# Tuning a nanobody against an archaeal CopG-family protein

The target was an archaeal ribbon-helix-helix protein of the CopG family, possibly just one domain of it. The site lay mostly on helices, mixing acidic and basic side chains with small hydrophobic patches.

Target sequence: MSKKSVSLRLKEATLDYLTQKAEAENLSLSDVIRRLLAKAIDIDKEEKAIEMYREGKVSLGRASEIADVSIWEMEELLKERGISLQLSAESLKEGLKNIRETWKKK

Starting nanobody: QVQLVESGGGLVQAGGSLRLSCAASGSIRSNAERGWYRQAPGKQRELVAAINTYFPPIYADSVKGRFTISRDNAKNTVYLQMNSLKPGDTAVYYCNLNTVFGGRTYDYWGQGTQVTVSS

Backbone model:
């Protein structure tokens, strides 16, 4: 798998900030940018997972895979945002249906 | 909570080699950045090497070509192979784990391991 290069233009103030950070950390400009991008990708994964869970598009387990965290960590992320982990009405209805069907077979 | 345990430091003659290990325990993201920093007496702590899943390893200029950082994800352990050691490499070496959680960054540090390179 080959690497690919990307070019982008930045405002002077942004380049100045990144250059000062590279000097302070004794790193190349490229290394500073790479380290910042790595953190930003992880943040983006968390936000995507939280959004998809809030919208009911994914299970807790799938959300944890998207965020690349453990189930326990995913629960903590949702709790910080005030998002309930309670069973959905659909999950409760399906559970009740299965119980009712079991009783009919007896 | 993350705990980091370094090992592999010691006294070595100039030109020799050492391999540092840093085992991590606790709740750790696979994408966390793992790194080695060093601090010599009277100097600021400086980055030596860092590794993450998104980009190639980063090295300080003073160690490029001599040091190699690597990772064993099954053991939650990172290594620093230090070859062609010089007296100027003498420092306390600290293992670091930097991770994102809840939109914030967190740093975890080991207690450090002494590396002494005699001339």
């Amino acid at each position: 798998m080959s690497k690919k290069s990307v070019s982008l233009r930045l405002k002077e103030a942004t380049l100045d900030y990144l250059t000062q950070k590279a000097e302070a950390e004794n790193l190349s400009l490229s290394d500073v940018i790479r380290r910042l991008l790595a953190k930003a990708i992880d943040i983006d994964k968390e936000e995507k997972a939280i959004e998809m869970y809030r919208e009911g598009k994914v299970s807790l387990g799938r959300a944890s895979e998207i965020a690349d965290v453990s189930i326990w960590e995913m629960e903590e992320l949702l709790k910080e945002r005030g998002i309930s982990l309670q069973l959905s009405a659909e999950s409760l209805k399906e559970g009740l249906k299965n119980i009712r069907e079991t009783w009919k077979k007896k | 909570q993350v705990q980091l345990v370094e090992s592999g430091g010691g006294l070595v003659q100039a030109g020799g080699s050492l391999r540092l290990s840093c085992a991590a325990s606790g709740s750790i993201r696979s994408n966390a950045e793992r790194g080695w920093y060093r601090q010599a007496p009277g100097k600021q702590r400086e980055l030596v090497a860092a590794i993450n899943t998104y980009f190639p390893p980063i090295y300080a200029d003073s160690v490029k070509g001599r040091f190699t950082i690597s990772r064993d994800n099954a053991k939650n352990t990172v290594y620093l192979q230090m070859n062609s050691l010089k007296p100027g490499d003498t420092a306390v070496y600290y293992c670091n784990l930097n991770t994102v959680f809840g939109g914030r960054t967190y740093d975890y540090w080991g207690q450090g391991t002494q590396v002494t390179v005699s001339s």

Residues are numbered sequentially along each chain, without an antibody scheme. All structures and outcomes were inferred from a predictive model rather than measured. Each variant was compared with the incumbent, the best design up to that point.

## Asparagine 31 to isoleucine, valine 100 to alanine

This variant underperformed the starting design in silico. In CDR1, Asn31 had hydrogen-bonded to the target's Asp42 and Asp68, which isoleucine's side chain cannot do. In CDR3, Val100 had rested against the target's Lys39, Asp42 and Ile43, whereas alanine only grazed the surface. Either loss could have mattered.

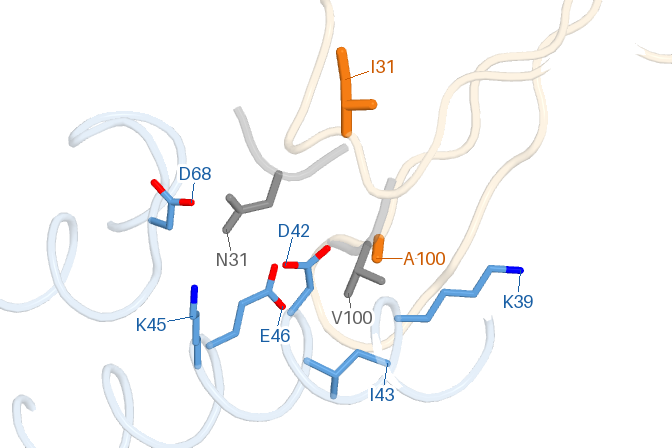
Valine 100 to alanine and asparagine 31 to isoleucine, with old side chains gray, new ones orange, and target residues including Lys39, Asp42, Ile43 and Asp68 blue. Each close-up shows one of several predicted models, with close polar atoms joined by dashes; the text counts only contacts that most of the models share.

## Isoleucine 28 to threonine, asparagine 98 to serine

The prediction was essentially unchanged, and the incumbent stayed. Neither residue at CDR1 position 28 held a steady contact, and both residues at CDR3 position 98 merely brushed the target's Lys39, so little was probably at stake.

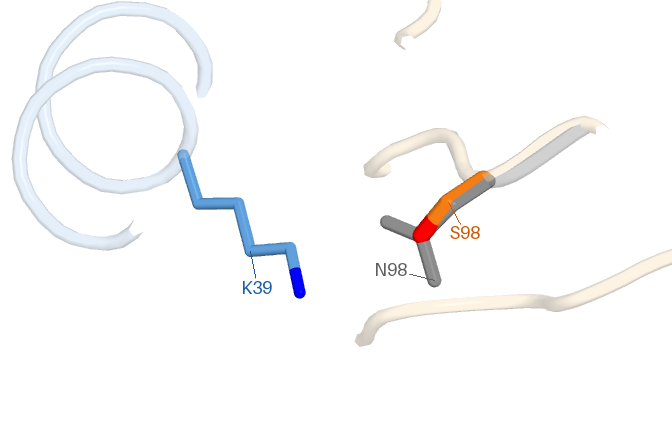
Asparagine 98 to serine, beside the target's Lys39.

## Serine 30 to asparagine, valine 100 to alanine

This variant scored level with the incumbent and was not kept. CDR1 position 30 stayed at the fringe of the target's Asp68, while Ala100 this time retained contact with the target's Lys39 and Ile43. Alanine therefore looked tolerable, casting suspicion on Ile31 in the first variant.

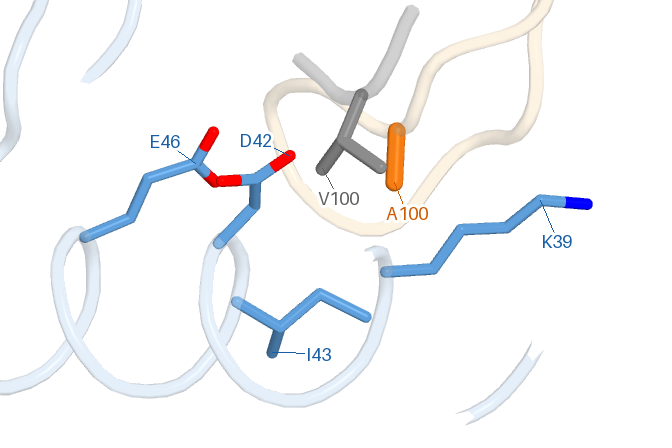
Valine 100 to alanine, near the target's Lys39, Asp42 and Ile43.

## Asparagine 31 to lysine, valine 100 to arginine

By the model, this variant was less likely to bind. Lys31 formed a salt bridge with the target's Asp42, and Arg100 with its Glu46. However, the binder's Arg29 lost its hydrogen bond to the target's Ala67 backbone. The long, positive newcomers may have competed with Arg29 for the same acidic patch.

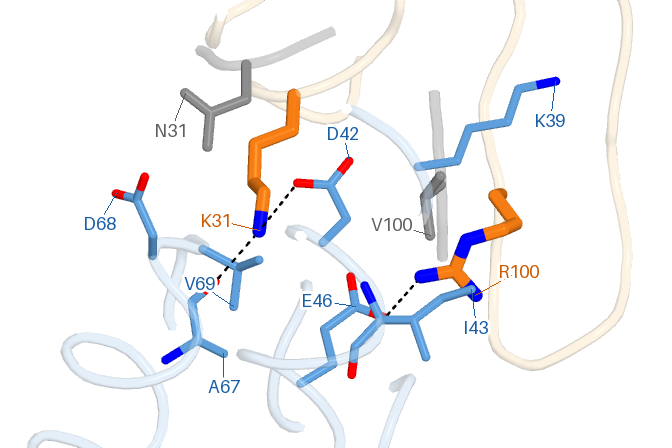
Asparagine 31 to lysine and valine 100 to arginine, near the target's Asp42, Glu46 and Asp68.

## Isoleucine 58 to valine, phenylalanine 101 to tryptophan

These swaps brought a predicted loss. In CDR2, Val58 touched the target's Arg34, where isoleucine had met Asp31 and Arg35. In CDR3, Trp101 kept phenylalanine's contacts with the target's Glu73, Glu76 and Leu77 and added a hydrogen bond to Glu80. The contacts did not readily explain the result.

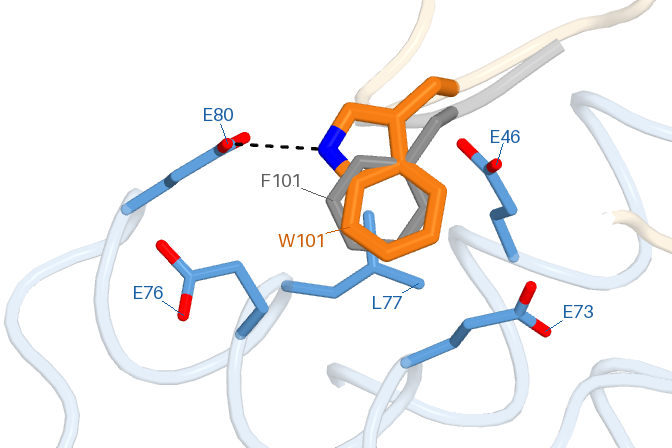
Phenylalanine 101 to tryptophan, against the target's Glu73, Glu76, Leu77 and Glu80.

## Phenylalanine 55 to methionine, isoleucine 58 to valine

This CDR2 pair scored below the incumbent. Phe55 had lain across the target's Arg34, Leu37 and Ala38; methionine missed Ala38, and Val58 again left the target's Arg35. A flexible chain may have covered this patch less well than a flat ring, although valine could equally have been responsible.

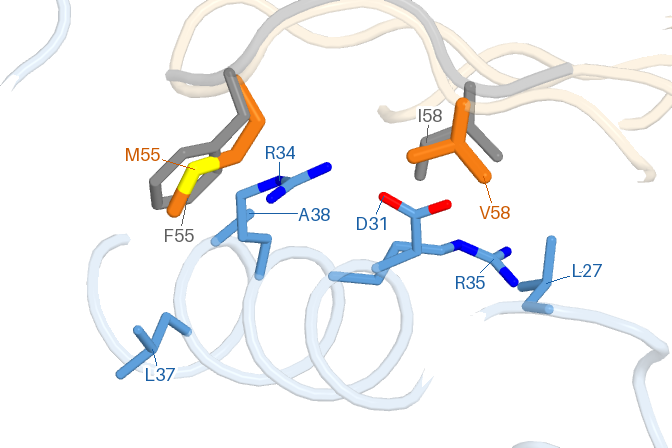
Phenylalanine 55 to methionine and isoleucine 58 to valine, near the target's Asp31, Arg34, Arg35, Leu37 and Ala38.

## Isoleucine 58 to threonine, threonine 105 to glycine

This variant outperformed the starting design in silico and became the incumbent. Thr58 moved from the target's Asp31 and Arg35 to Arg34, while CDR3 position 105 gave up a faint contact with the target's Lys39. Framework residues Gln44 and Arg45 newly engaged the target's Asn26. Threonine's hydroxyl may have suited these charged surroundings better than isoleucine or valine, but neither swap was tested alone.

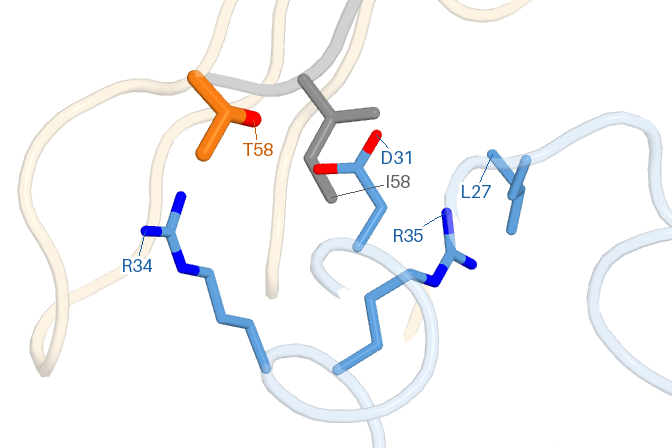
Isoleucine 58 to threonine, near the target's Asp31, Arg34 and Arg35.

## Tyrosine 54 to phenylalanine, asparagine 96 to methionine

The variant was predicted to bind worse than the new incumbent. In CDR2, Phe54 still lay against the target's Ala38, Ile41 and Asp42, but lacked tyrosine's hydrogen bonds to Asp42 and Lys45. CDR3 position 96 only skimmed the target's Arg35 either way, making the missing hydroxyl the likelier cause.

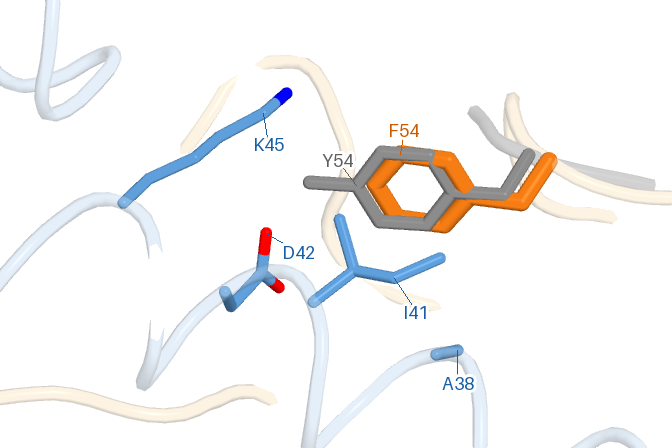
Tyrosine 54 to phenylalanine, with the target's Ala38, Ile41, Asp42 and Lys45.

## Phenylalanine 55 to leucine, glycine 102 to threonine

A large predicted loss followed. Leu55 kept the target's Arg34 but no longer reached Leu37. In CDR3, Thr102 preserved glycine's backbone hydrogen bond to the target's Glu46 and added contact with Leu77 and Glu80. That side chain may have crowded the loop, compounding the loss of the ring.

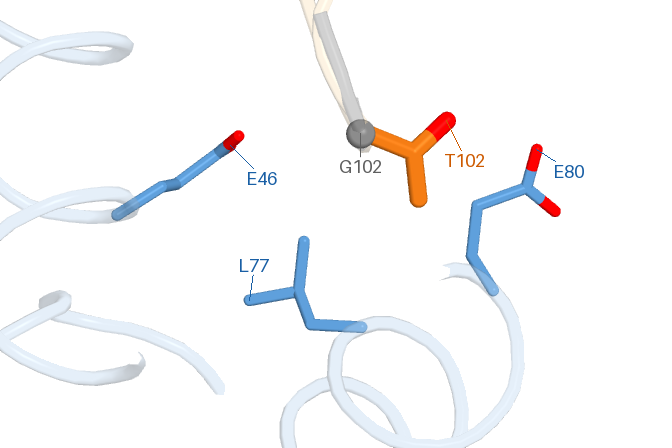
Glycine 102 to threonine, near the target's Glu46, Leu77 and Glu80.

## Arginine 29 to glutamine, phenylalanine 101 to leucine

This variant scored far below the incumbent. In CDR1, Arg29 had formed a salt bridge with the target's Glu46 and a hydrogen bond to its Ala67 backbone. Shorter, neutral glutamine made only glancing contacts. Leu101 also lost the target's Glu76, so both swaps plausibly contributed.

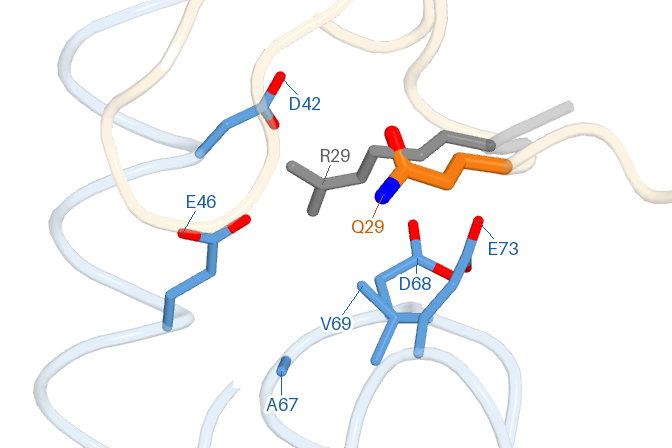
Arginine 29 to glutamine, near the target's Asp42, Glu46, Ala67 and Asp68.

## Tyrosine 54 to histidine, valine 100 to methionine

In silico, the variant underperformed. His54 kept a hydrogen bond to the target's Asp42 but lost Lys45, perhaps because its smaller ring could not span both. Met100 met the target's Lys39 and Ile43 as valine had, though nearby Gly103 lost its backbone hydrogen bond to the target's Glu46.

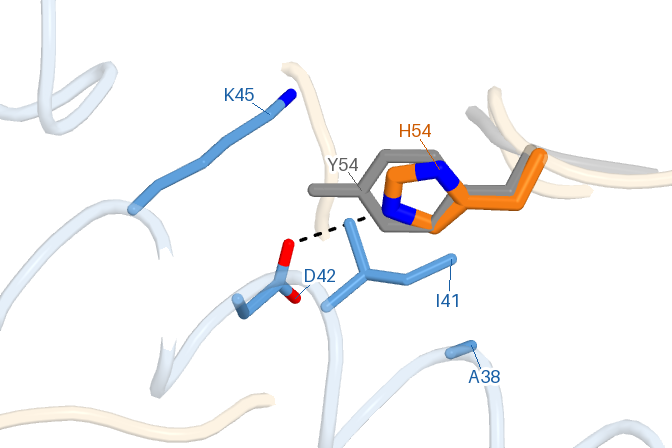
Tyrosine 54 to histidine, with the target's Ala38, Ile41, Asp42 and Lys45.

## Glycine 102 to leucine, arginine 104 to glycine

These CDR3 swaps made binding much less likely, by the model. Like threonine, Leu102 kept the backbone bond to the target's Glu46 and pressed against Leu77 and Glu80, again suggesting that a side chain was unwelcome here. Removing Arg104 also removed its salt bridge with the target's Glu80.

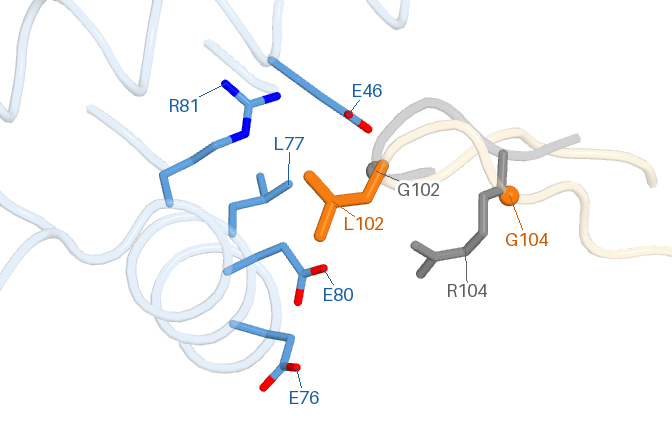
Glycine 102 to leucine and arginine 104 to glycine, near the target's Glu46, Leu77 and Glu80.

## Asparagine 31 to glycine, asparagine 98 to leucine

This pair gave a predicted gain, and the variant became the incumbent. Gly31 surrendered asparagine's hydrogen bonds to the target's Asp42 and Asp68, so those were evidently dispensable. Leu98 traded a hydrogen bond to the target's Lys39 for packing against Arg35 and Lys39, whose long carbon stems can suit leucine. Better packing, a freer CDR1 backbone, or both could have helped.

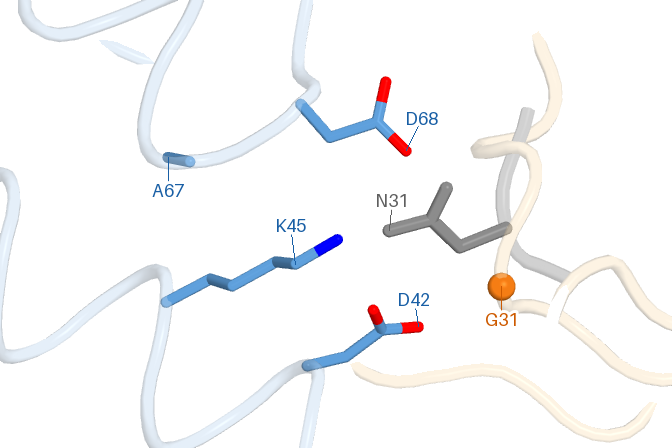
Asparagine 31 to glycine, near the target's Asp42 and Asp68.

## Alanine 32 to proline, phenylalanine 55 to tyrosine

The variant was predicted to bind far worse. Tyr55 kept phenylalanine's contacts with the target's Arg34 and Leu37, while Pro32 lost alanine's light touch on Asp42. Neighboring Ser30 lost its backbone bond to the target's Asp68, and Glu33 its salt bridge to Arg34. Proline may have distorted CDR1, though a cost from tyrosine's hydroxyl remained possible.

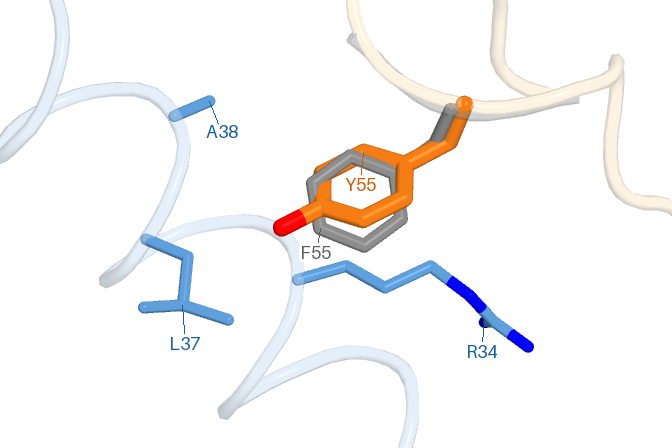
Phenylalanine 55 to tyrosine, against the target's Arg34, Leu37 and Ala38.

## Asparagine 52 to tyrosine, leucine 98 to proline

This variant fell far below the incumbent in silico. In CDR2, Tyr52 leaned on the target's Arg34 and Arg35, where asparagine had scarcely made contact. Pro98 kept the target's Arg35 but lost Lys39, and the binder's Ser30 let go of the target's Asp68. Added bulk or a constrained CDR3 may have unsettled the fit.

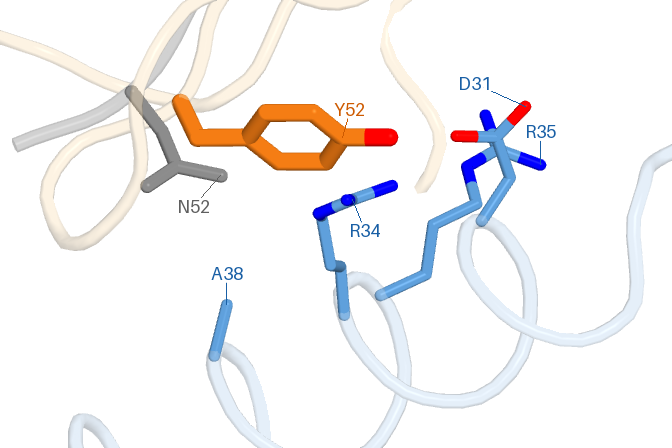
Asparagine 52 to tyrosine, near the target's Asp31, Arg34, Arg35 and Ala38.

## Tyrosine 54 to serine, glycine 103 to alanine

The predicted loss was large, and the binder shifted on the target. Ser54 still hydrogen-bonded to the target's Lys45 but lost the ring's contacts with Ala38, Ile41 and Asp42. Ala103 retained CDR3's backbone bond to the target's Glu46. A hydroxyl without the ring was probably insufficient, although alanine might also have strained its loop.

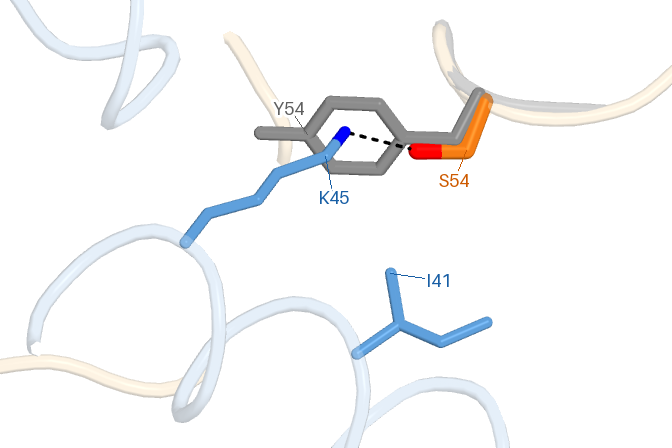
Tyrosine 54 to serine, with the old binder laid onto the new pose, near the target's Ile41 and Lys45.

## The best design and what the target favored

The best design carried four swaps: asparagine 31 to glycine, isoleucine 58 to threonine, asparagine 98 to leucine and threonine 105 to glycine. It was predicted to bind far better than the start, with a confidently modelled interface.

Final nanobody: QVQLVESGGGLVQAGGSLRLSCAASGSIRSGAERGWYRQAPGKQRELVAAINTYFPPTYADSVKGRFTISRDNAKNTVYLQMNSLKPGDTAVYYCNLLTVFGGRGYDYWGQGTQVTVSS

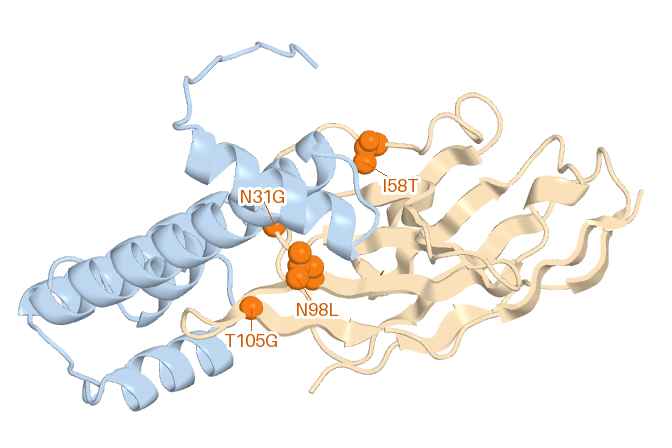
The final complex, with the target pale blue, the binder pale orange, and side chains that differ from the start as orange spheres.

The predictions favored a long, positive side chain at binder position 29, facing the target's Asp42 and Glu46. Position 54 seemed to need both parts of tyrosine: the ring against the target's Ala38 and Ile41, and the hydroxyl toward Asp42 and Lys45. Phenylalanine was preferred at 55 and 101, beside the target's Leu37 and Leu77 respectively, as were glycines at 102 and 103, whose backbones bonded to its Glu46.

Modest hydrophobic residues at 98 and 100 suited the target's Arg35, Lys39 and Ile43. Around them, the binder's Ser30 held the target's Asp68, Glu33 paired with its Arg34 and Arg35, and the framework reached its Asn26 and Leu27. Glycine at 31 and 105 and threonine at 58 were favored only as parts of pairs.

With the caution that every swap had a partner, the predictions argued against larger side chains at 31, 52 and 102, proline at 32 or 98, and trimming the aromatic or charged anchors, even when the replacement added new contacts.